Student: The target is an antibiotic biosynthesis monooxygenase from Actinomycetes: MSVTKGLFVTLEAQPGKESDVEEFLQAGRSLVGEEPATVAWFAVQLGPSTYAIVDFFPDDAGRTAHLQGKVGQALGERADELFAKAPDIQQLDVVASKLP

The starting design is a 63-residue minibinder: SEPERLIRLVAEARAKLDRGELNPTPIFEAKRAARRVKKSNPALYREQKALIDEIFAEWEAQQ

A model of the two together, with the target as the first chain:
């Protein structure tokens, strides 16, 4: 399955909330498993309190469905509790890819 | 104030949507700001959340 669109979502954990953010991200894997248009989904750590979700979709419809889906809803609902600021959401156009 | 910031963020997101310049970050900024007034001003929260949901749905339809 090819991918043409992605998201890069930067998450800054509140001080002392780092483990809670990691648990939230690990739980997100189960939620995203219910999303047929989310082709690849990665939760990564960029620094001591900085995390990101990087994910990829076949088209705009799949990307929007992800933002409106359970992962996006959970992100919006828990952002005040977990993060020092609102998530930064960058939309990506895939220039080149290699999938399994 | 938190209520004033929320109203401003929602208005800014609507304006960006109307100009074709909206990306998802301002929507999630508004969602977070709405959560911060939910307990203290539930009427404002319900009103602004409805506007945020409308903006998000319209943005989705344009994709």
């Amino acid at each position: 399955m090819s991918v043409t669109k992605g998201l890069f979502v930067t998450l800054e954990a509140q001080p002392g909330k780092e483990s809670d953010v990691e648990e939230f991200l690990q739980a997100g894997r189960s939620l995203v498993g219910e999303e047929p248009a989310t082709v690849a989904w990665f939760a990564v750590q960029l620094g001591p309190s900085t995390y990101a979700i990087v994910d990829f979709f076949p088209d705009d419809a799949g990307r929007t469905a992800h933002l409106q889906g359970k992962v996006g809803q959970a992100l919006g609902e828990r952002a005040d509790e977990l993060f020092a600021k609102a998530p930064d959401i960058q939309q990506l156009d895939v220039v080149a890819s290699k999938l399994p | 104030s938190e209520p004033e910031r929320l109203i401003r963020l929602v208005a800014e997101a609507r304006a960006k949507l109307d100009r074709g310049e909206l990306n998802p970050t301002p929507i999630f900024e508004a969602k977070r700001a709405a959560r911060r007034v939910k307990k203290s001003n539930p009427a404002l929260y319900r009103e602004q959340k409805a506007l945020i949901d409308e903006i998000f749905a319209e943005w989705e339809a344009q994709q």

How does it sit?

Tutor: The structures here are modelled, so every effect on binding is a prediction, not a measurement. I'll mark target residues as such; the rest are the binder's.

On helix 2, Pro24 and Phe28 cover target Leu67 and Ile89, with Phe28 also reaching target Leu75 and Gly76. Thr25 hydrogen-bonds to the strand backbone at target Ile89, Arg32 lies against a target loop, and Arg36 forms a salt bridge with target Asp80. From helix 3, Phe56, Trp59 and Glu60 meet the target helix carrying Thr64, Leu67 and Gln68. This is our first baseline.

Student: Which way does binding go with Asn23 to Phe, Trp59 to Tyr and Glu60 to His?

Tutor: It is predicted to deteriorate. Trp59 normally rests on target Leu67, and Glu60 hydrogen-bonds to target Gln68. Disturbing them may be costly, but this design has no reliable pose to inspect.

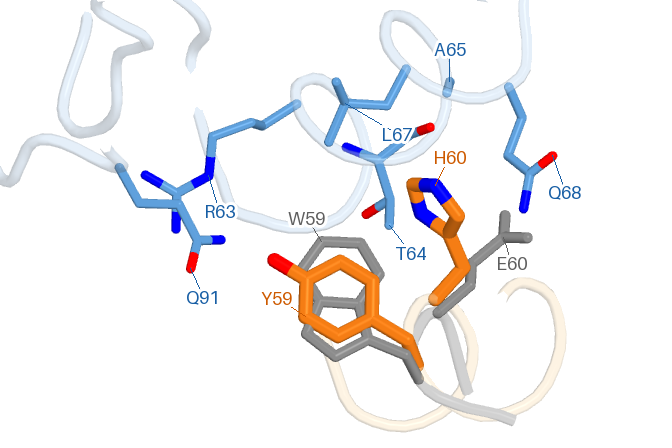
Glu60 to His and Trp59 to Tyr on the baseline pose near target Thr64, Leu67 and Gln68, with old side chains gray, new ones orange and target residues blue. The close-ups each come from a single predicted structure, whose polar contacts are dashed; the text counts only contacts that most of the models share.

Student: What are Asn23 to Phe, Arg35 to Thr and Ala57 to Thr likely to do to binding?

Tutor: Likely diminish it. The original residues only graze the target and the new placement is uncertain, so the contacts don't explain the loss.

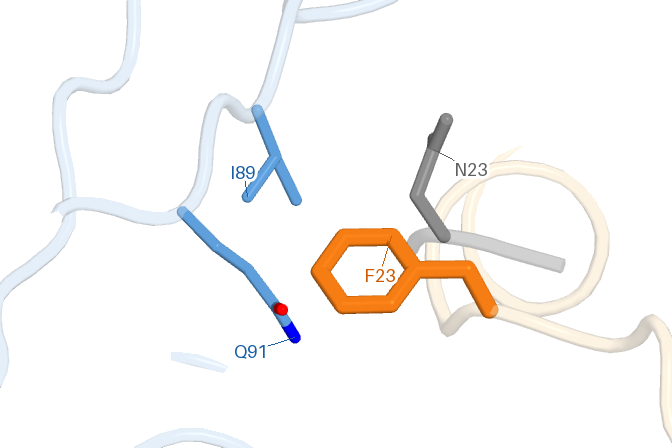
Asn23 to Phe near target Ile89 and Gln91.

Student: Should Arg36 to Lys go into affinity maturation?

Tutor: No; it is predicted to undermine binding, and no dependable pose emerges. Lysine keeps the charge, but this baseline may rely on arginine's broader, longer-reaching tip to pair with target Asp80.

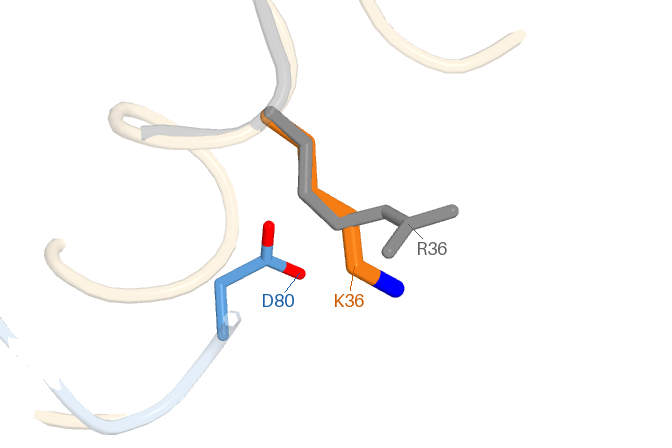
Arg36 to Lys on the baseline pose, beside target Asp80.

Student: How does binding shift, if at all, with Arg32 to Tyr, Arg35 to Gly and Arg36 to Lys?

Tutor: Predicted binding shifts sharply upward. Tyr32 keeps arginine's contacts, including the backbone hydrogen bond to target Phe83. It adds packing on that residue and hydrogen bonds to the backbone of target Ala84 and Lys85. Gly35 hardly touches the target, while Lys36 meets target Asp80 without a salt bridge.

A rigid ring fitting the loop plausibly drives the gain, though no mutation here is isolated as its cause. All three enter the baseline.

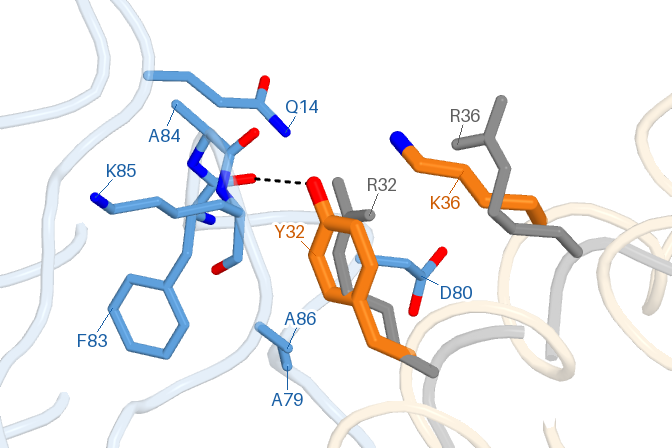
Arg32 to Tyr and Arg36 to Lys by target Asp80, Phe83, Ala84 and Lys85.

Student: A colleague wonders how Lys36 to Arg with Glu60 to Ala compares with that baseline. Your opinion?

Tutor: It is expected to bind more strongly. Arg36 only brushes target Asp80, and Ala60 still touches target Gln68 but gives up glutamate's hydrogen bond and its contact with target Thr64. These contacts don't account for the gain. Both mutations carry forward.

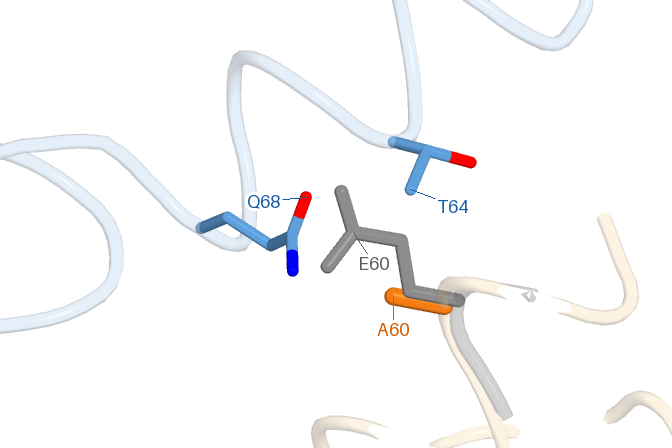
Glu60 to Ala beside target Thr64 and Gln68.

Student: In which direction does Asn23 to Thr move binding?

Tutor: Modelled binding improves, and Thr23 joins the baseline. This loop position goes from skimming target Ile89 and Gln91 to skimming only the latter. Any benefit may be indirect, perhaps through shaping the start of helix 2.

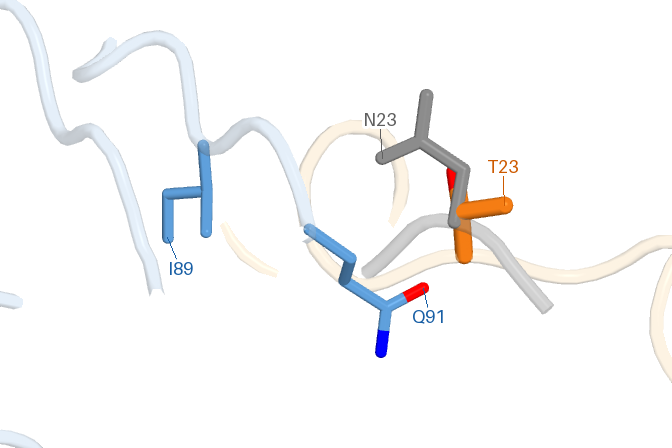
Asn23 to Thr near target Ile89 and Gln91.

Student: What is Phe56 to Asp likely to do?

Tutor: Greatly diminish predicted binding. Phe56 lies against target Leu67 and Gln68, whereas the aspartate design finds no convincing pose. A short, charged side chain is probably poor cover for the nonpolar leucine.

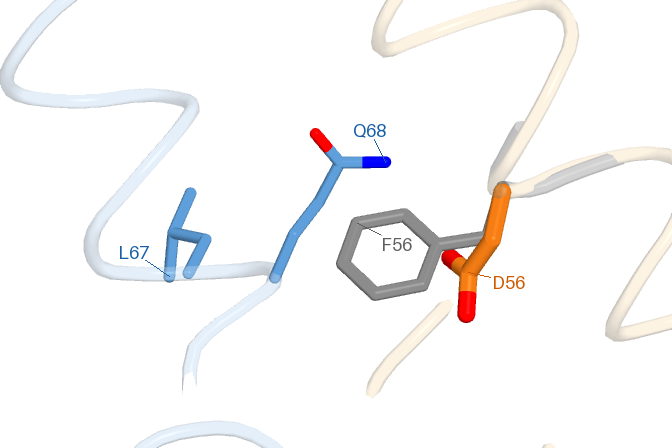
Phe56 to Asp on the baseline pose, by target Leu67 and Gln68.

Student: Is Thr25 to Ile worth including?

Tutor: No; it badly undermines computed binding. Isoleucine touches target Gln91 but has no hydroxyl to bond with the backbone of target Ile89. The pose shifts, taking Pro24 off target Ile89 and Glu29 off target Ala86. Some new contacts form, but the hydrogen bond seems to be what aligns the helix.

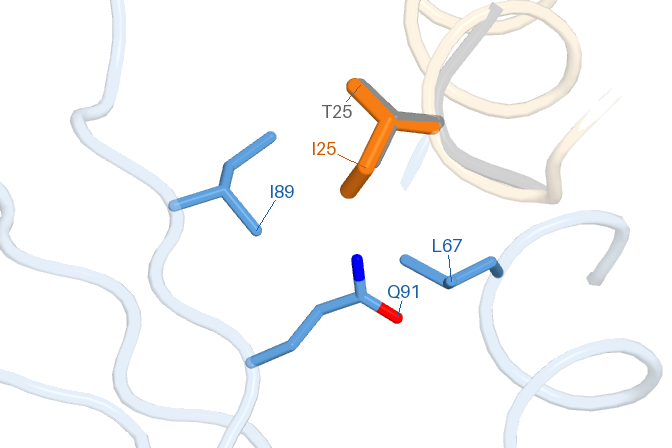
Thr25 to Ile near target Leu67, Ile89 and Gln91, with the baseline laid onto the new pose.

Student: Does binding shift with Pro24 to Ala, Phe28 to Tyr and Arg36 to Pro?

Tutor: It shifts downward in the prediction. Ala24 keeps target Ile89 but loses target Leu67 and Gln91. Tyr28 gains a backbone hydrogen bond to target Gly72, yet also leaves target Leu67. Uncovering that leucine may hurt, as may proline's strain on helix 2.

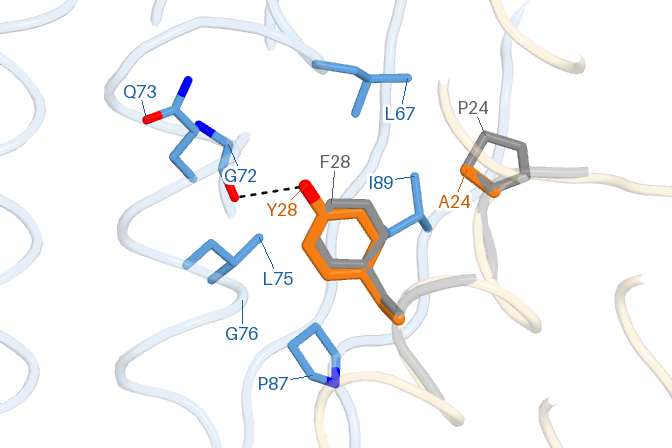
Phe28 to Tyr and Pro24 to Ala among target Leu67, Gly72, Leu75 and Ile89.

Student: How would you rate Lys16 to Leu, Arg36 to Lys and Asn41 to Asp against the baseline?

Tutor: Predicted binding is comparable, so the baseline stays. Positions 16 and 41 make no lasting target contact, and Lys36 rests on target Asp80, which arginine only brushes. The swap may matter less now because this baseline has no salt bridge there to lose.

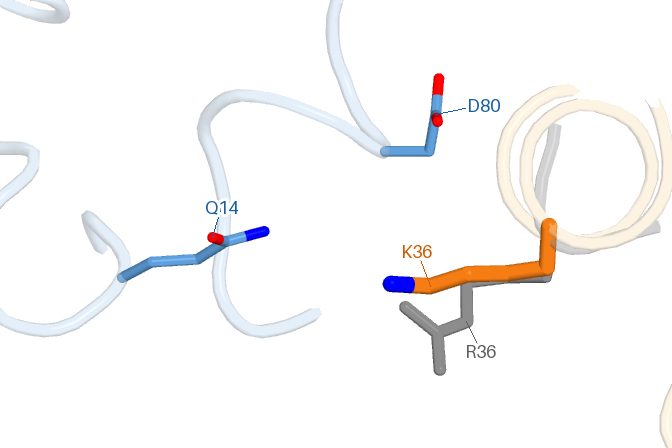
Arg36 to Lys with target Gln14 and Asp80.

Student: Which way does binding move with Thr25 to Phe and Tyr32 to Met?

Tutor: It is predicted to deteriorate severely, with no trustworthy pose. Both hydroxyls disappear, which probably costs hydrogen bonds to the target's strand and loop at once.

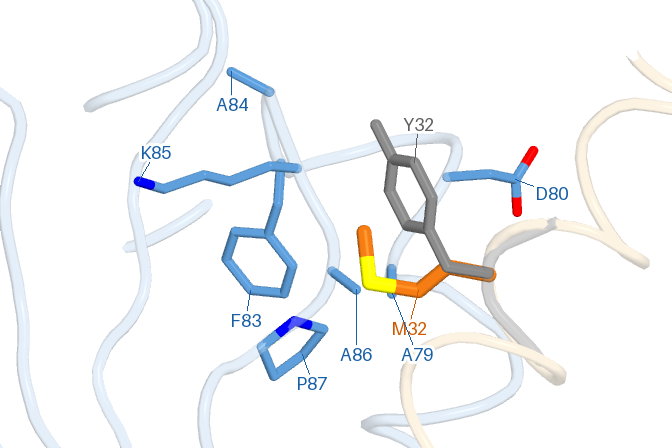
Tyr32 to Met on the baseline pose, by target Phe83, Ala84 and Lys85.

Student: What would you expect from Arg36 to Phe?

Tutor: Much weaker modelled binding. Phenylalanine contacts target Ala79, Asp80 and Ala84 through Ala86, far more than arginine does, but the binder sits differently. The ring may compete for the patch Tyr32 occupies. More contact at one residue need not mean a better interface.

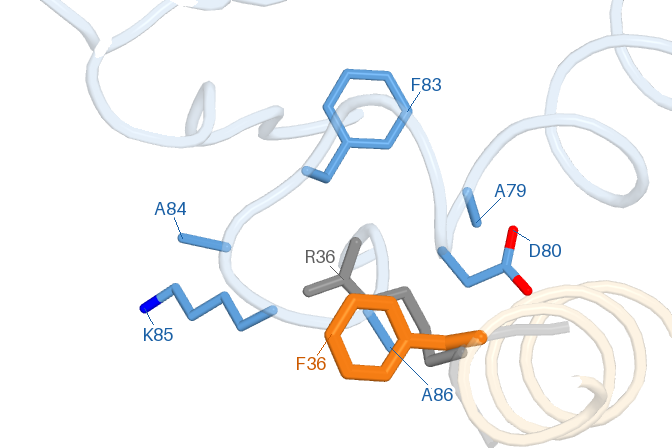
Arg36 to Phe near target Ala79, Asp80 and Lys85, with the baseline laid onto the new pose.

Student: Should Phe28 to Ile, Glu29 to Phe and Gln63 to Ser go forward?

Tutor: No; expected binding falls steeply. In the baseline, Phe28 fills the target's hydrophobic patch, Glu29 meets target Ala86 and Gln63 meets target Thr64. Losing the ring at 28 is a plausible cause, but the pose is unresolved and the effects are inseparable.

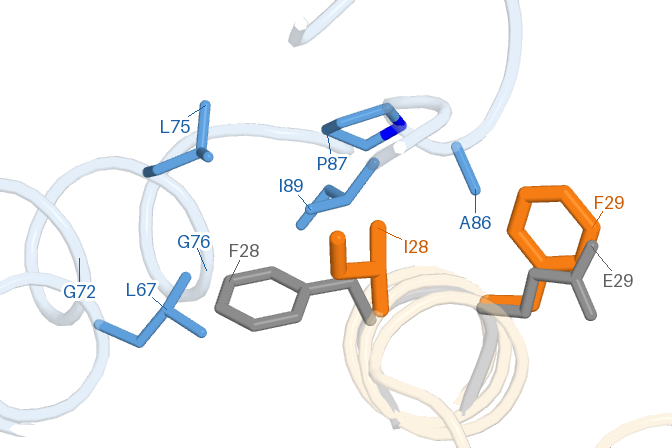
Phe28 to Ile and Glu29 to Phe on the baseline pose, near target Leu67, Leu75, Ala86 and Ile89.

Student: Is there any shift with Ala13 to Gly?

Tutor: Essentially none is predicted. Neither residue makes steady target contact from this spot on helix 1, and the baseline keeps alanine.

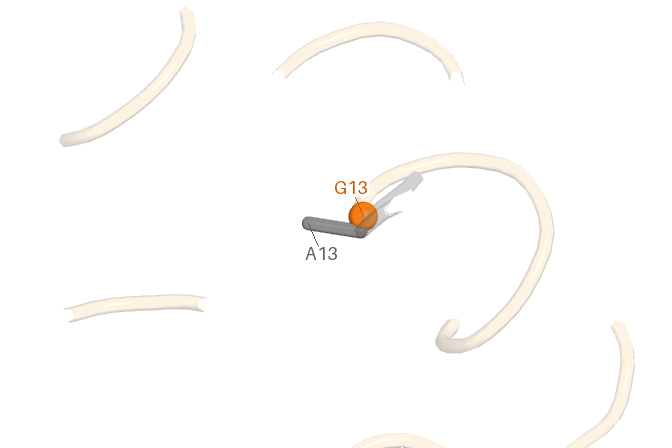
Ala13 to Gly, with no target residue near enough to draw.

Student: What's your view of Phe56 to Tyr with Ala60 to Lys, relative to the baseline?

Tutor: It is predicted to bind far more poorly. The binder adopts another pose, with Tyr56 on target Thr64, Ala65 and Gln68 but off target Leu67, and Lys60 without stable contact. The added hydroxyl or the long, charged lysine may fit the original arrangement badly.

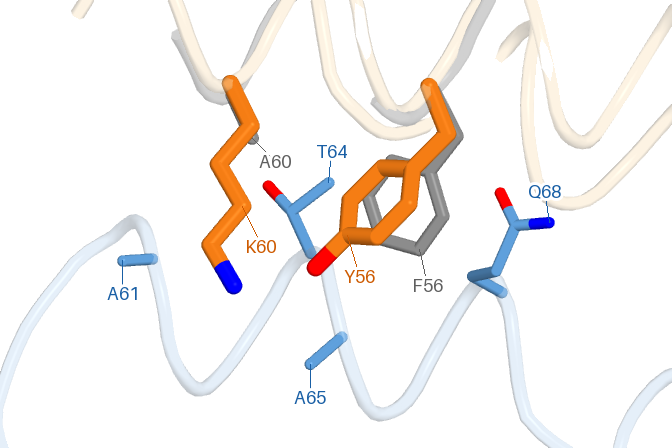
Phe56 to Tyr and Ala60 to Lys near target Thr64, Ala65 and Gln68, with the baseline laid onto the new pose.

Student: What direction does binding take with Tyr32 to Leu and Ala60 to Leu?

Tutor: Computed binding deteriorates greatly. Leu32 loses the hydrogen bonds to the target loop, and Pro24 and Phe28 shed some packing. Leu60 adds target Thr64 and Arg36 regains its salt bridge, but these apparently cannot compensate.

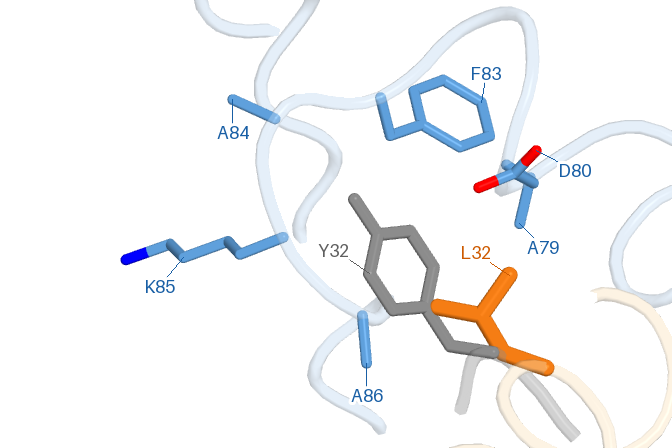
Tyr32 to Leu by target Ala79, Asp80, Phe83 and Ala86.

Student: What are Pro24 to Tyr and Trp59 to Asn likely to do?

Tutor: Diminish binding, by the prediction. Tyr24 keeps proline's partners, whereas small, polar Asn59 loses tryptophan's contact with target Leu67. That suggests lost nonpolar cover, although proline's rigidity could matter too.

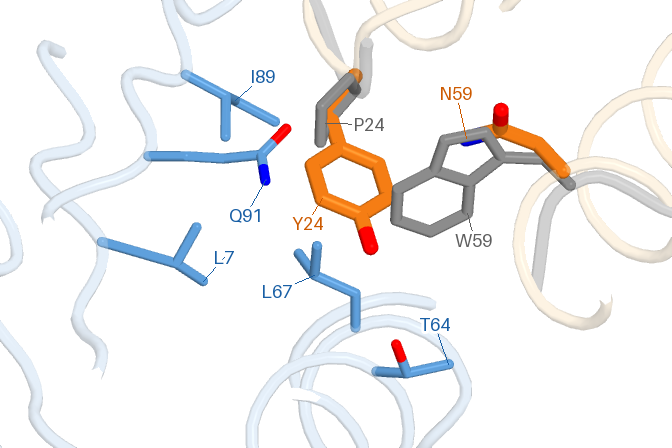
Pro24 to Tyr and Trp59 to Asn around target Leu67, Ile89 and Gln91.

Student: Do Phe28 to Val, Tyr32 to Ile and Gly35 to Phe belong in affinity maturation?

Tutor: No; they are predicted to weaken binding drastically. Val28 retains only target Ile89, and Ile32 makes none of tyrosine's hydrogen bonds. Phe35 reaches target Glu77 and the Arg36 salt bridge returns, but neither seems to make up for the two missing rings.

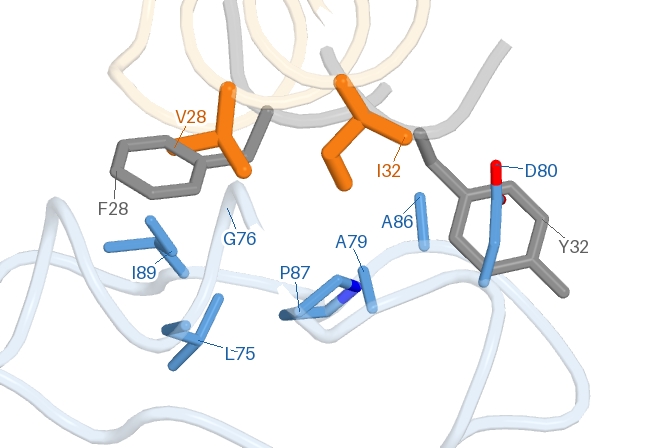
Tyr32 to Ile and Phe28 to Val near target Leu75, Ala79, Ala86 and Ile89.

Student: Which design comes out best overall?

Tutor: The one carrying Asn23 to Thr, Arg32 to Tyr, Arg35 to Gly and Glu60 to Ala, with position 36 back at arginine. Its interface is confidently modelled, and it is predicted to bind far better than the start: SEPERLIRLVAEARAKLDRGELTPTPIFEAKYAAGRVKKSNPALYREQKALIDEIFAEWAAQQ

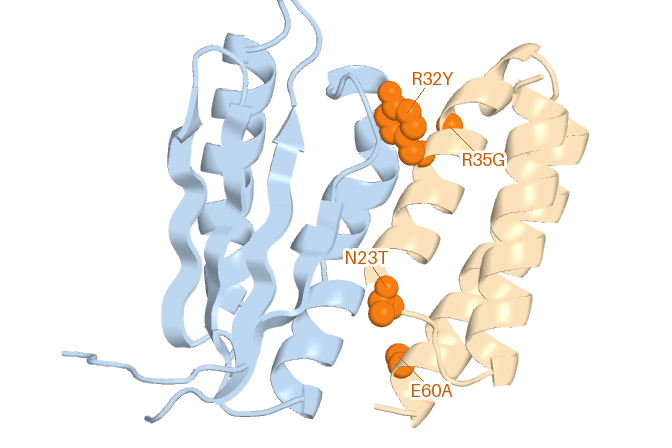
The final complex, with the target pale blue, the binder pale orange and side chains that differ from the start as orange spheres.

Student: So what does this target want from a binder?

Tutor: The predictions favor nonpolar cover over target Leu67, Leu75 and Ile89, supplied jointly by Pro24, Phe28, Phe56 and Trp59. They also favor hydrogen bonds to exposed target backbone, from a small hydroxyl-bearing Thr25 at the strand and an aromatic Tyr32 at the loop. Threonine suits position 23, alanine appears to suit 60, and arginine or lysine serves at 36 in the improved design. Several of these preferences rest on combined mutations.

They argue against aspartate at 56, isoleucine at 25, phenylalanine at 36 and aliphatic replacements for the rings at 28 and 32. Above all, they disfavor gaining contacts at the rim at the expense of the central packing and backbone hydrogen bonds.